Researcher: The target is the 3D domain-containing protein from the Bacillus cereus group: MREAKESARPVMPEKTSSDKSDPPTAKDTSVSKTIMGIGTAYTLNEPGVTGITASGKTIQPGMIAMDRSVPMGTRVRITCDSYPYINGIYTVEDRGGAIKGNIVDIYMTDADRMNDFGRRDIKIEFLN

The starting minibinder is: MSEEKRKRIIKEFRETMEDLGYSSAPAGKYPPPPFIPDPETYRRDTLTYLSIRKRLEKGEYTATEEELKKLTPEVRELVLKFIKKLQ

Co-folded model of the target and the binder:
Amino acid sequence: MREAKESARPVMPEKTSSDKSDPPTAKDTSVSKTIMGIGTAYTLNEPGVTGITASGKTIQPGMIAMDRSVPMGTRVRITCDSYPYINGIYTVEDRGGAIKGNIVDIYMTDADRMNDFGRRDIKIEFLN
Amino acid sequence: MSEEKRKRIIKEFRETMEDLGYSSAPAGKYPPPPFIPDPETYRRDTLTYLSIRKRLEKGEYTATEEELKKLTPEVRELVLKFIKKLQ
């Protein structure tokens, strides 16, 4: 009596789907990998900063720096429970000398917000 | 030269410059290279290097004398090294 949980066939009750086309092939938005890390922030207001990312693009909100082990163009979902304002999807386009391991540097346009964010624990979910 | 080898050399160039201190994400107070005397020289090195790197990425493995004169000697040497590797 182990259950027939697998009888289960209810598993996907479903069955005759031939009547309708299956759901679209929308890209699976599931996360391929999750790590915990440290978030920091930067603005363009520092001396010598050019505004051109390491990937060669004009920096824009939504771009971040990560360790060189993470390829440019990689998309991640960042969650910071202590600062939900920054929660969202970002693209790795930049590098920094101190941005190693699981450190993420988030480009921000507002220096006051950068200072308020400071340095915080984040969750990093790599997207397919 | 194969496209794979070319991409590897350009990646090595970018990473060498990053290790030397040329990156645009300054968080953590990453110091400029020790041979840089001021922020304007750092900015000029960075912009000139990026301009040359973009040309290399397009398959034009050259730098003008004017560009080379804008660079600090340390960066100029690296630029010339990597151009030679690509030729």
């Amino acid at each position: 009596m182990r259950e027939a949980k697998e009888s289960a066939r209810p598993v996907m009750p479903e069955k005759t789907s031939s009547d309708k086309s299956d759901p679209p092939t929308a890209k699976d938005t599931s996360v391929s990998k999750t790590i915990m890390g440290i978030g920091t922030a930067y603005t363009l207001n520092e001396p010598g900063v050019t505004g051109i990312t390491a990937s060669g693009k004009t920096i824009q909100p939504g771009m971040i720096a990560m360790d060189r082990s993470v390829p440019m163009g990689t998309r991640v979902r960042i969650t910071c429970d202590s600062y939900p304002y920054i929660n969202g999807i970002y693209t790795v386009e930049d590098r920094g000398g101190a941005i190693k391991g699981n450190i993420v540097d988030i480009y921000m346009t507002d220096a006051d917000r950068m200072n308020d964010f400071g340095r915080r624990d984040i969750k990093i979910e790599f997207l397919n | 030269m194969s496209e794979e080898k070319r991409k590897r050399i350009i990646k090595e160039f970018r990473e060498t410059m990053e290790d030397l201190g040329y990156s645009s994400a300054p968080a953590g107070k990453y110091p400029p290279p020790p041979f840089i005397p001021d922020p304007e020289t750092y900015r000029r090195d960075t912009l000139t290097y990026l301009s040359i790197r973009k040309r290399l990425e397009k398959g034009e493995y050259t730098a003008t004398e004017e560009e080379l004169k804008k660079l600090t000697p340390e960066v100029r040497e690296l630029v010339l090294k990597f151009i030679k590797k690509l030729q």

Modeller: Every structure and every verdict on binding here is computed, not measured.

Researcher: What does R53W do in the first round?

Modeller: It comes out far behind the start in the prediction. Binder Arg53, in helix 2, hydrogen-bonds to the backbone of target Ala54. With tryptophan, no reliable pose emerges, perhaps because a rigid ring cannot reproduce arginine's flexible reach.

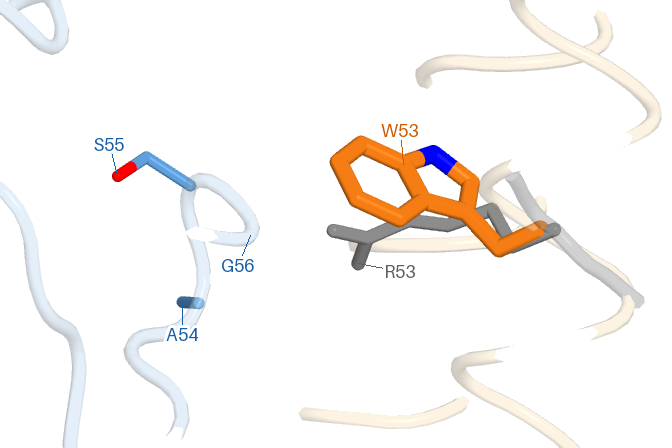
R53W is overlaid on the earlier pose, with the old side chain gray, the new one orange, and target Ala54, Ser55 and Gly56 blue. The close-ups each come from a single predicted structure, whose polar contacts are dashed; the text follows the consensus of the predictions, so the two can differ.

Researcher: And I10L/P26S?

Modeller: That comes out ahead and becomes the current lead. In the binder's loop, Pro26 rested against target Tyr42 and Glu46; serine keeps the former contact and hydrogen-bonds to the target's Thr43 backbone. Binder Lys29 gains a salt bridge to target Asp105. Position 10, in helix 1, makes no lasting contact, but neither mutation is isolated here.

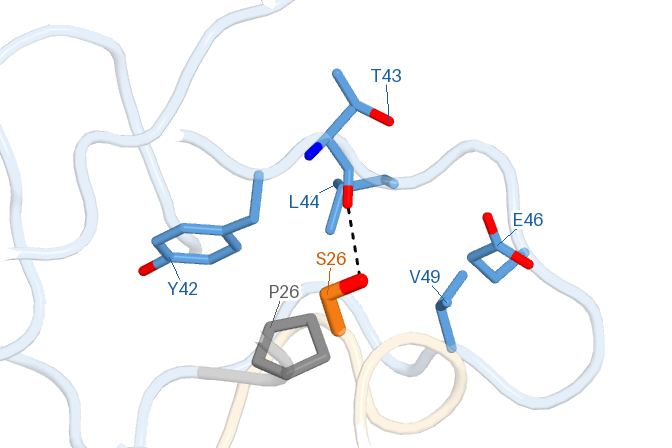
P26S appears near target Tyr42, Thr43 and Glu46, with the old binder overlaid on the new pose.

Researcher: What about S26N?

Modeller: The prediction puts it far behind. Serine's bond to target Thr43 gives way to an uncertain pose. The longer amide may fit poorly in this version of the loop.

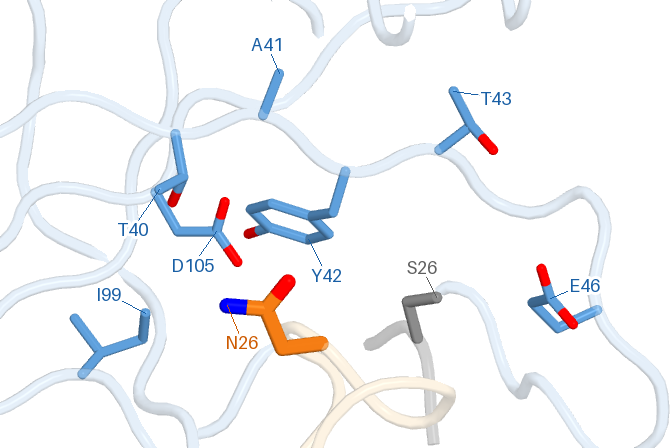
S26N is overlaid on the earlier pose near target Tyr42 and Thr43.

Researcher: How does R53Y fare?

Modeller: It lands far behind. Tyrosine loses the bond to target Ala54 and finds no stable substitute. Both aromatic replacements suggest that this backbone site prefers arginine's long hydrogen-bond donor.

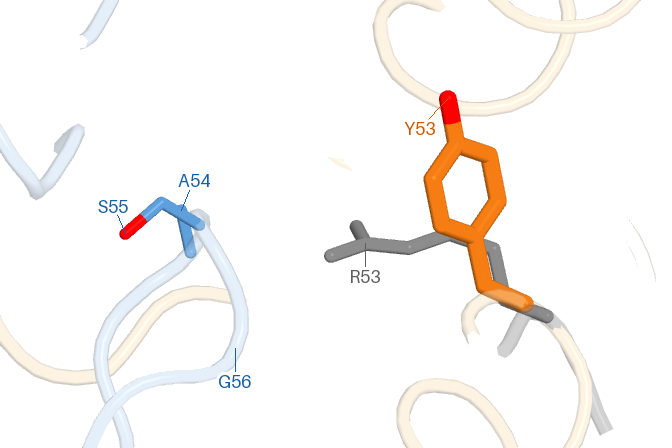
R53Y is shown with target Ala54, Ser55 and Gly56.

Researcher: And Y30L/R43I?

Modeller: Far behind in the prediction. The binder's loop residue Tyr30 lay along target Gly96 to Ala98 and hydrogen-bonded to Asp105; leucine reaches only Ala98. In helix 2, Ile43 still touches target Gly48 but cannot supply arginine's bond to the Val49 backbone. Either loss could matter.

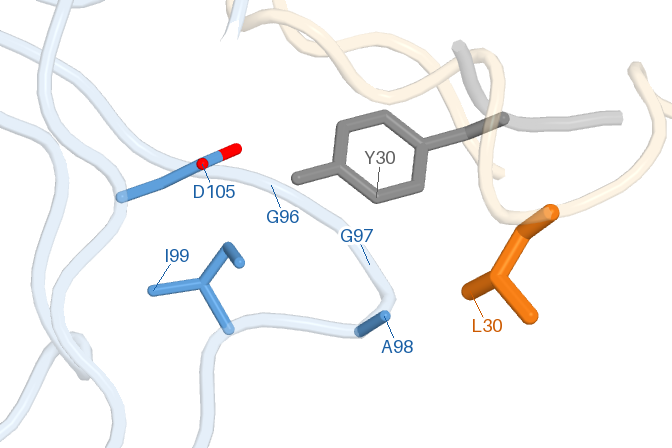
Y30L is shown with target Gly97, Ala98 and Asp105.

Researcher: What happens with S24T/S26N/Y30I?

Modeller: It comes out far ahead and is now the current lead. Binder Ser24 only grazed the target. In a shifted pose, Thr24 nestles against target Tyr42, Val49 and Gly51, hydrogen-bonding to Thr50 and the Gly51 and Ile52 backbones. Its extra methyl may add packing while orienting the hydroxyl.

Binder Asn26 trades the target's Thr43 backbone for that of Gly97, and binder Ile30 contacts target Gly97 and Ala98. Binder Ser23 and Ala27 gain contacts too. The credit cannot be divided, but since S26N alone falls far behind, its effect appears to depend on its neighbours.

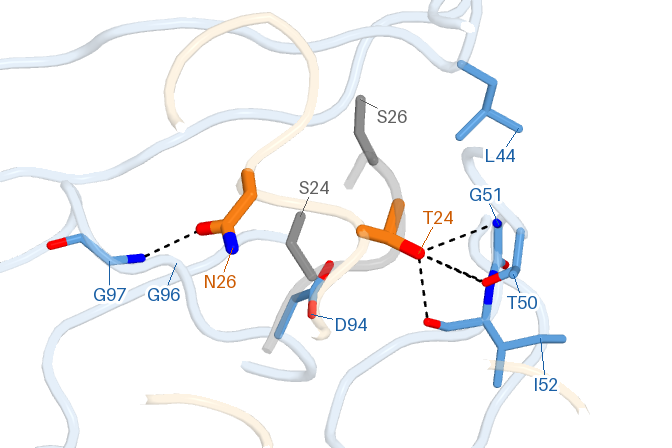
S24T/S26N is shown with target Thr50, Gly51, Ile52 and Gly97.

Researcher: Where does R14F/I30M/L50V land?

Modeller: Behind the current lead. In helix 1, Arg14 brushed target Ala54, while phenylalanine has no lasting partner. Binder Met30 and Val50 keep their predecessors' partners, but binder Thr24 loses its bond to target Thr50, so the cost may be indirect.

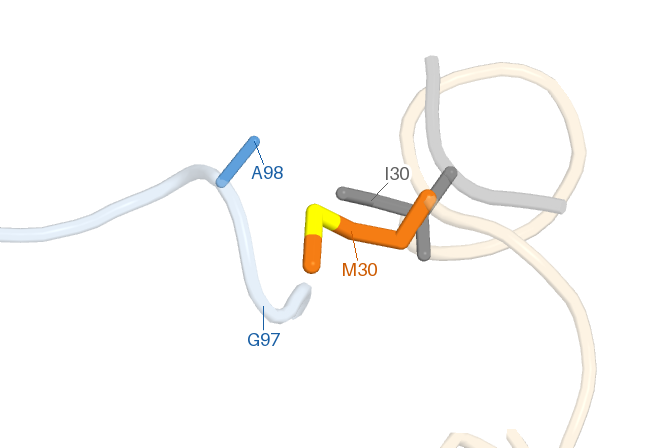
I30M is shown with target Gly97 and Ala98.

Researcher: And E15R/T24M/A27F?

Modeller: It falls far behind, with no dependable pose. Glu15, in helix 1, formed a salt bridge with target Arg68, which arginine would probably repel. In the loop, methionine lacks Thr24's hydroxyl, and phenylalanine may crowd the spot where alanine met target Glu46 and Val49.

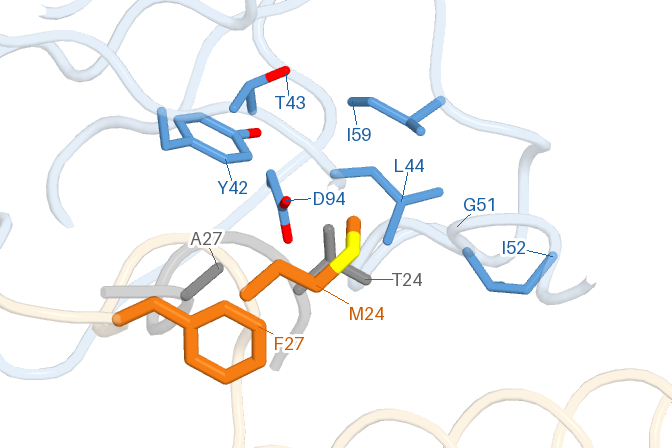
T24M/A27F is shown with target Tyr42, Gly51 and Ile52.

Researcher: What does T24S/K29A do?

Modeller: This pair comes out behind. The pose moves, and binder Ser24 exchanges threonine's network for a bond to the target's Arg95 backbone. Binder Ala29 gives up lysine's bond to the target's Ala41 backbone and its salt bridge with Asp105. Both mutations plausibly loosen the loop.

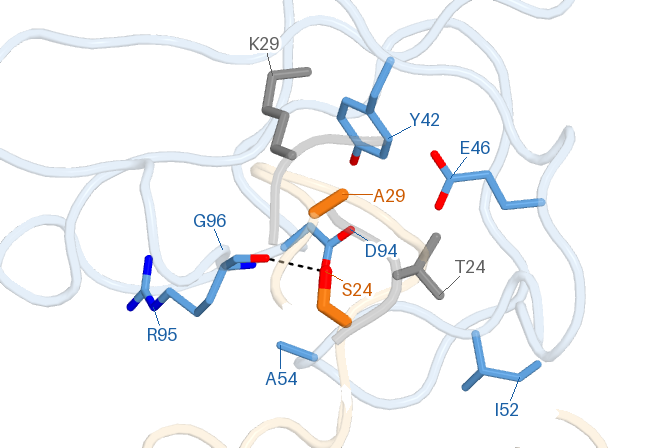
T24S/K29A is shown with target Tyr42, Glu46 and Arg95.

Researcher: And the reversion L10I?

Modeller: It comes out ahead in the prediction and becomes the current lead. Neither side chain holds a target contact, though binder Arg14 now leans on target Ala54, and binder Lys29 on target Ala98. Helix 1 may settle differently, but the contacts offer no direct explanation.

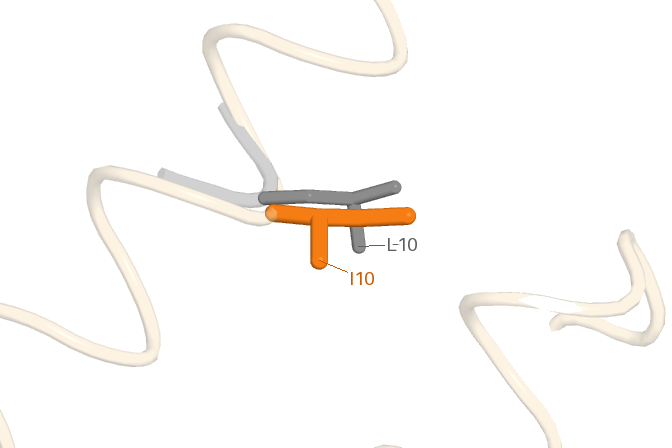
L10I is shown with no target residue near enough to draw.

Researcher: How about A27Y/I30N?

Modeller: The prediction places it behind. Binder Tyr27 gains contact with target Leu44 and a hydrogen bond to Glu46, but polar Asn30 only skims target Ala98. The pose shifts, and binder Ser23 and Thr24 lose hydrogen bonds, which may outweigh the gains.

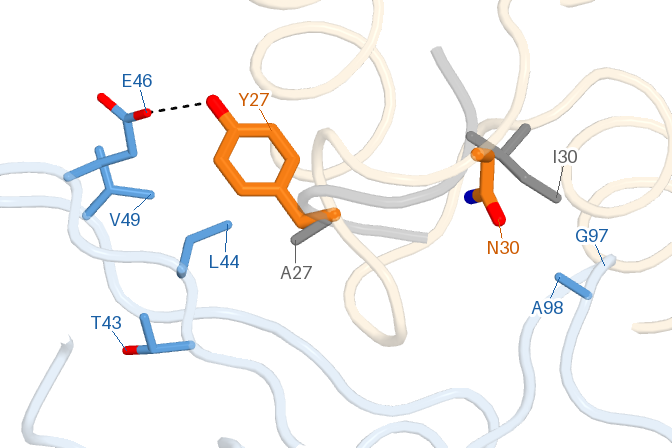
A27Y/I30N is shown with target Leu44, Glu46 and Ala98.

Researcher: And E18N/A25E?

Modeller: That ends up far behind, without a trustworthy pose. Asparagine removes a helix 1 charge that paired with target Arg68. Binder Ala25 sat against target Tyr42 and Asp94, where glutamate would likely bring crowding and repulsion.

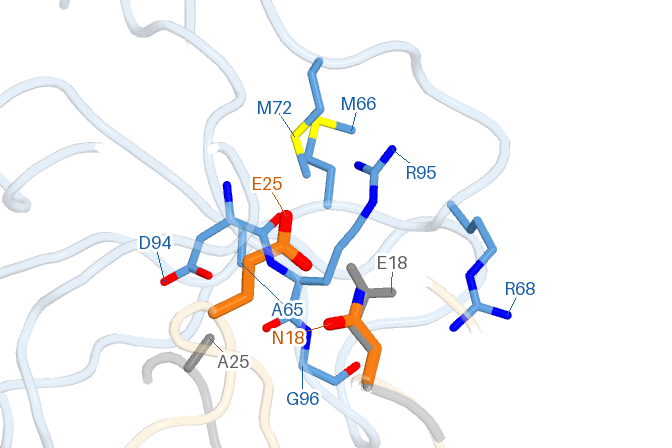
E18N/A25E is overlaid on the earlier pose near target Arg68, Asp94 and Arg95.

Researcher: What about K29Q alone?

Modeller: It comes out far behind. The binder's lysine bonded to the target's Ala41 backbone, lay against Ala98 and Ile99, and paired with Asp105. Glutamine sustains none of this, and the pose moves. Both length and positive charge seem useful here.

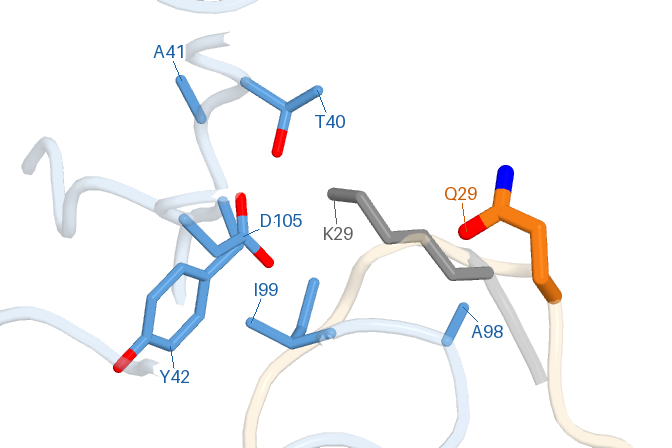
K29Q is shown with target Ala41, Ala98, Ile99 and Asp105.

Researcher: And T24L/A25H/A27Y?

Modeller: Far behind, with the binder's placement unresolved. These small loop residues fitted against the target around Tyr42 and Val49. Enlarging them probably overfills that space, and leucine cannot make threonine's side-chain hydrogen bonds.

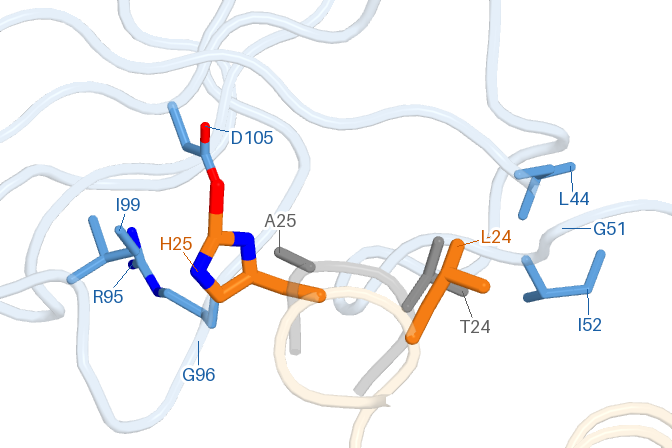
T24L/A25H is shown with target Gly51, Ile52 and Arg95.

Researcher: How does T24F/N26L/Y42F compare?

Modeller: It trails far behind, and no convincing pose forms. The loop loses polar groups that faced target Thr50 and Gly97, while the binder's own Tyr42, in helix 2 beside target Gly48, loses its hydroxyl. Missing loop hydrogen bonds are a plausible cause.

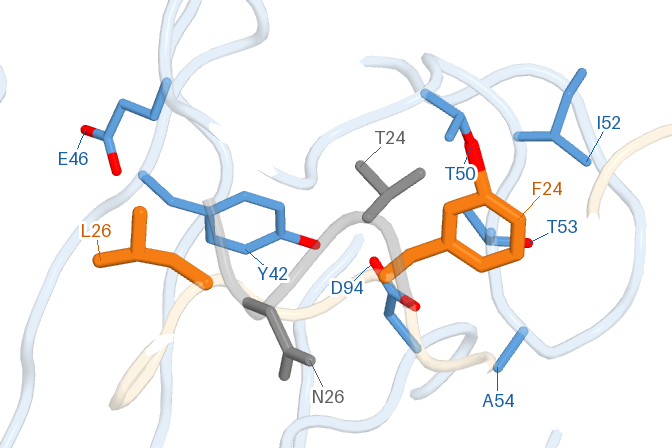
T24F/N26L is shown with target Tyr42, Thr50 and Ile52.

Researcher: And S23L/I30L/R53P?

Modeller: The prediction leaves it far behind, with no settled pose. Binder Ser23 and Arg53 bonded to the backbones of target Arg95 and Ala54, which neither new side chain can do. Proline may also disturb helix 2, and Leu30 reshapes the surface that met target Gly97 and Ala98.

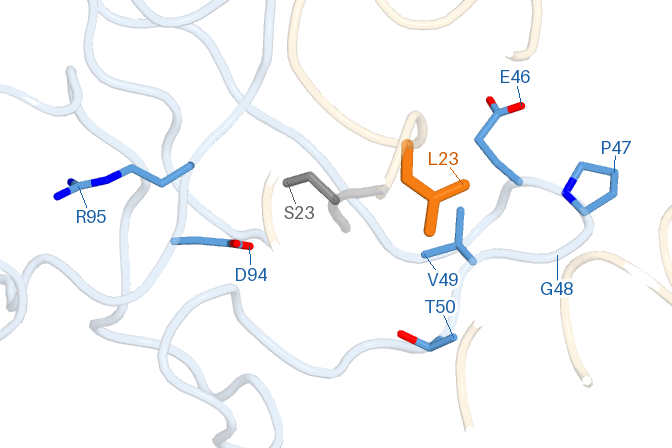
S23L is overlaid on the earlier pose near target Val49, Asp94 and Arg95.

Researcher: What comes of P39D/R43M/L50M?

Modeller: It comes out far behind. In helix 2, Pro39 touched target Pro47, and Arg43 engaged target Gly48 to Thr50; both replacements lose hold. Binder Met50 still meets target Ile52, but the pose shifts, suggesting that the lost contacts helped seat the helix.

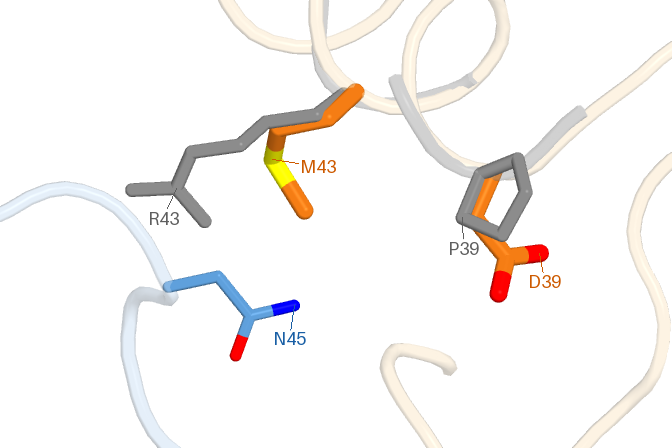
P39D/R43M appears near target Asn45, with the old binder overlaid on the new pose.

Researcher: And E15Y/D19Q/A25Q?

Modeller: Far behind in the prediction, with no reliable placement. Helix 1 loses acids that paired with target Arg68, and glutamine may be too large for alanine's place against target Tyr42 and Asp94.

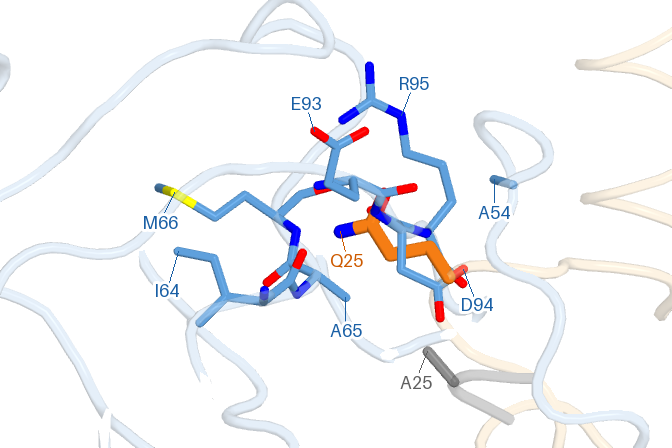
A25Q is overlaid on the earlier pose near target Asp94 and Arg95.

Researcher: Which design is best overall?

Modeller: The one carrying S24T/P26N/Y30I, with Ile10 restored, which comes out far ahead of the start and has a confidently predicted interface: MSEEKRKRIIKEFRETMEDLGYSTANAGKIPPPPFIPDPETYRRDTLTYLSIRKRLEKGEYTATEEELKKLTPEVRELVLKFIKKLQ

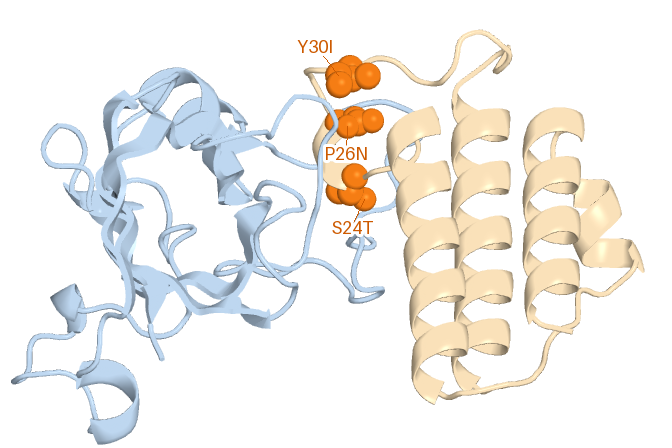
The final complex shows the target in pale blue, the binder in pale orange, and side chains that differ from the start as orange spheres.

Researcher: What does this target want from a binder?

Modeller: The predictions favor a close-fitting binder loop: Ser23, Thr24 and Asn26 hydrogen-bonding to target backbone, small alanines at 25 and 27, Lys29 reaching target Asp105, and nonpolar Ile30 against target Gly97 and Ala98. On helix 1, they favor acids at 15, 18 and 19 around target Arg68. On helix 2, they favor arginines at 43 and 53 for backbone bonds, with Pro39 and Leu50 providing packing.

They disfavor aromatics at 53, a neutral residue at 29, bulk at 24, 25 and 27, and removing those acids. The evidence is most direct for Lys29 and Arg53, since most other preferences rest on combined mutations.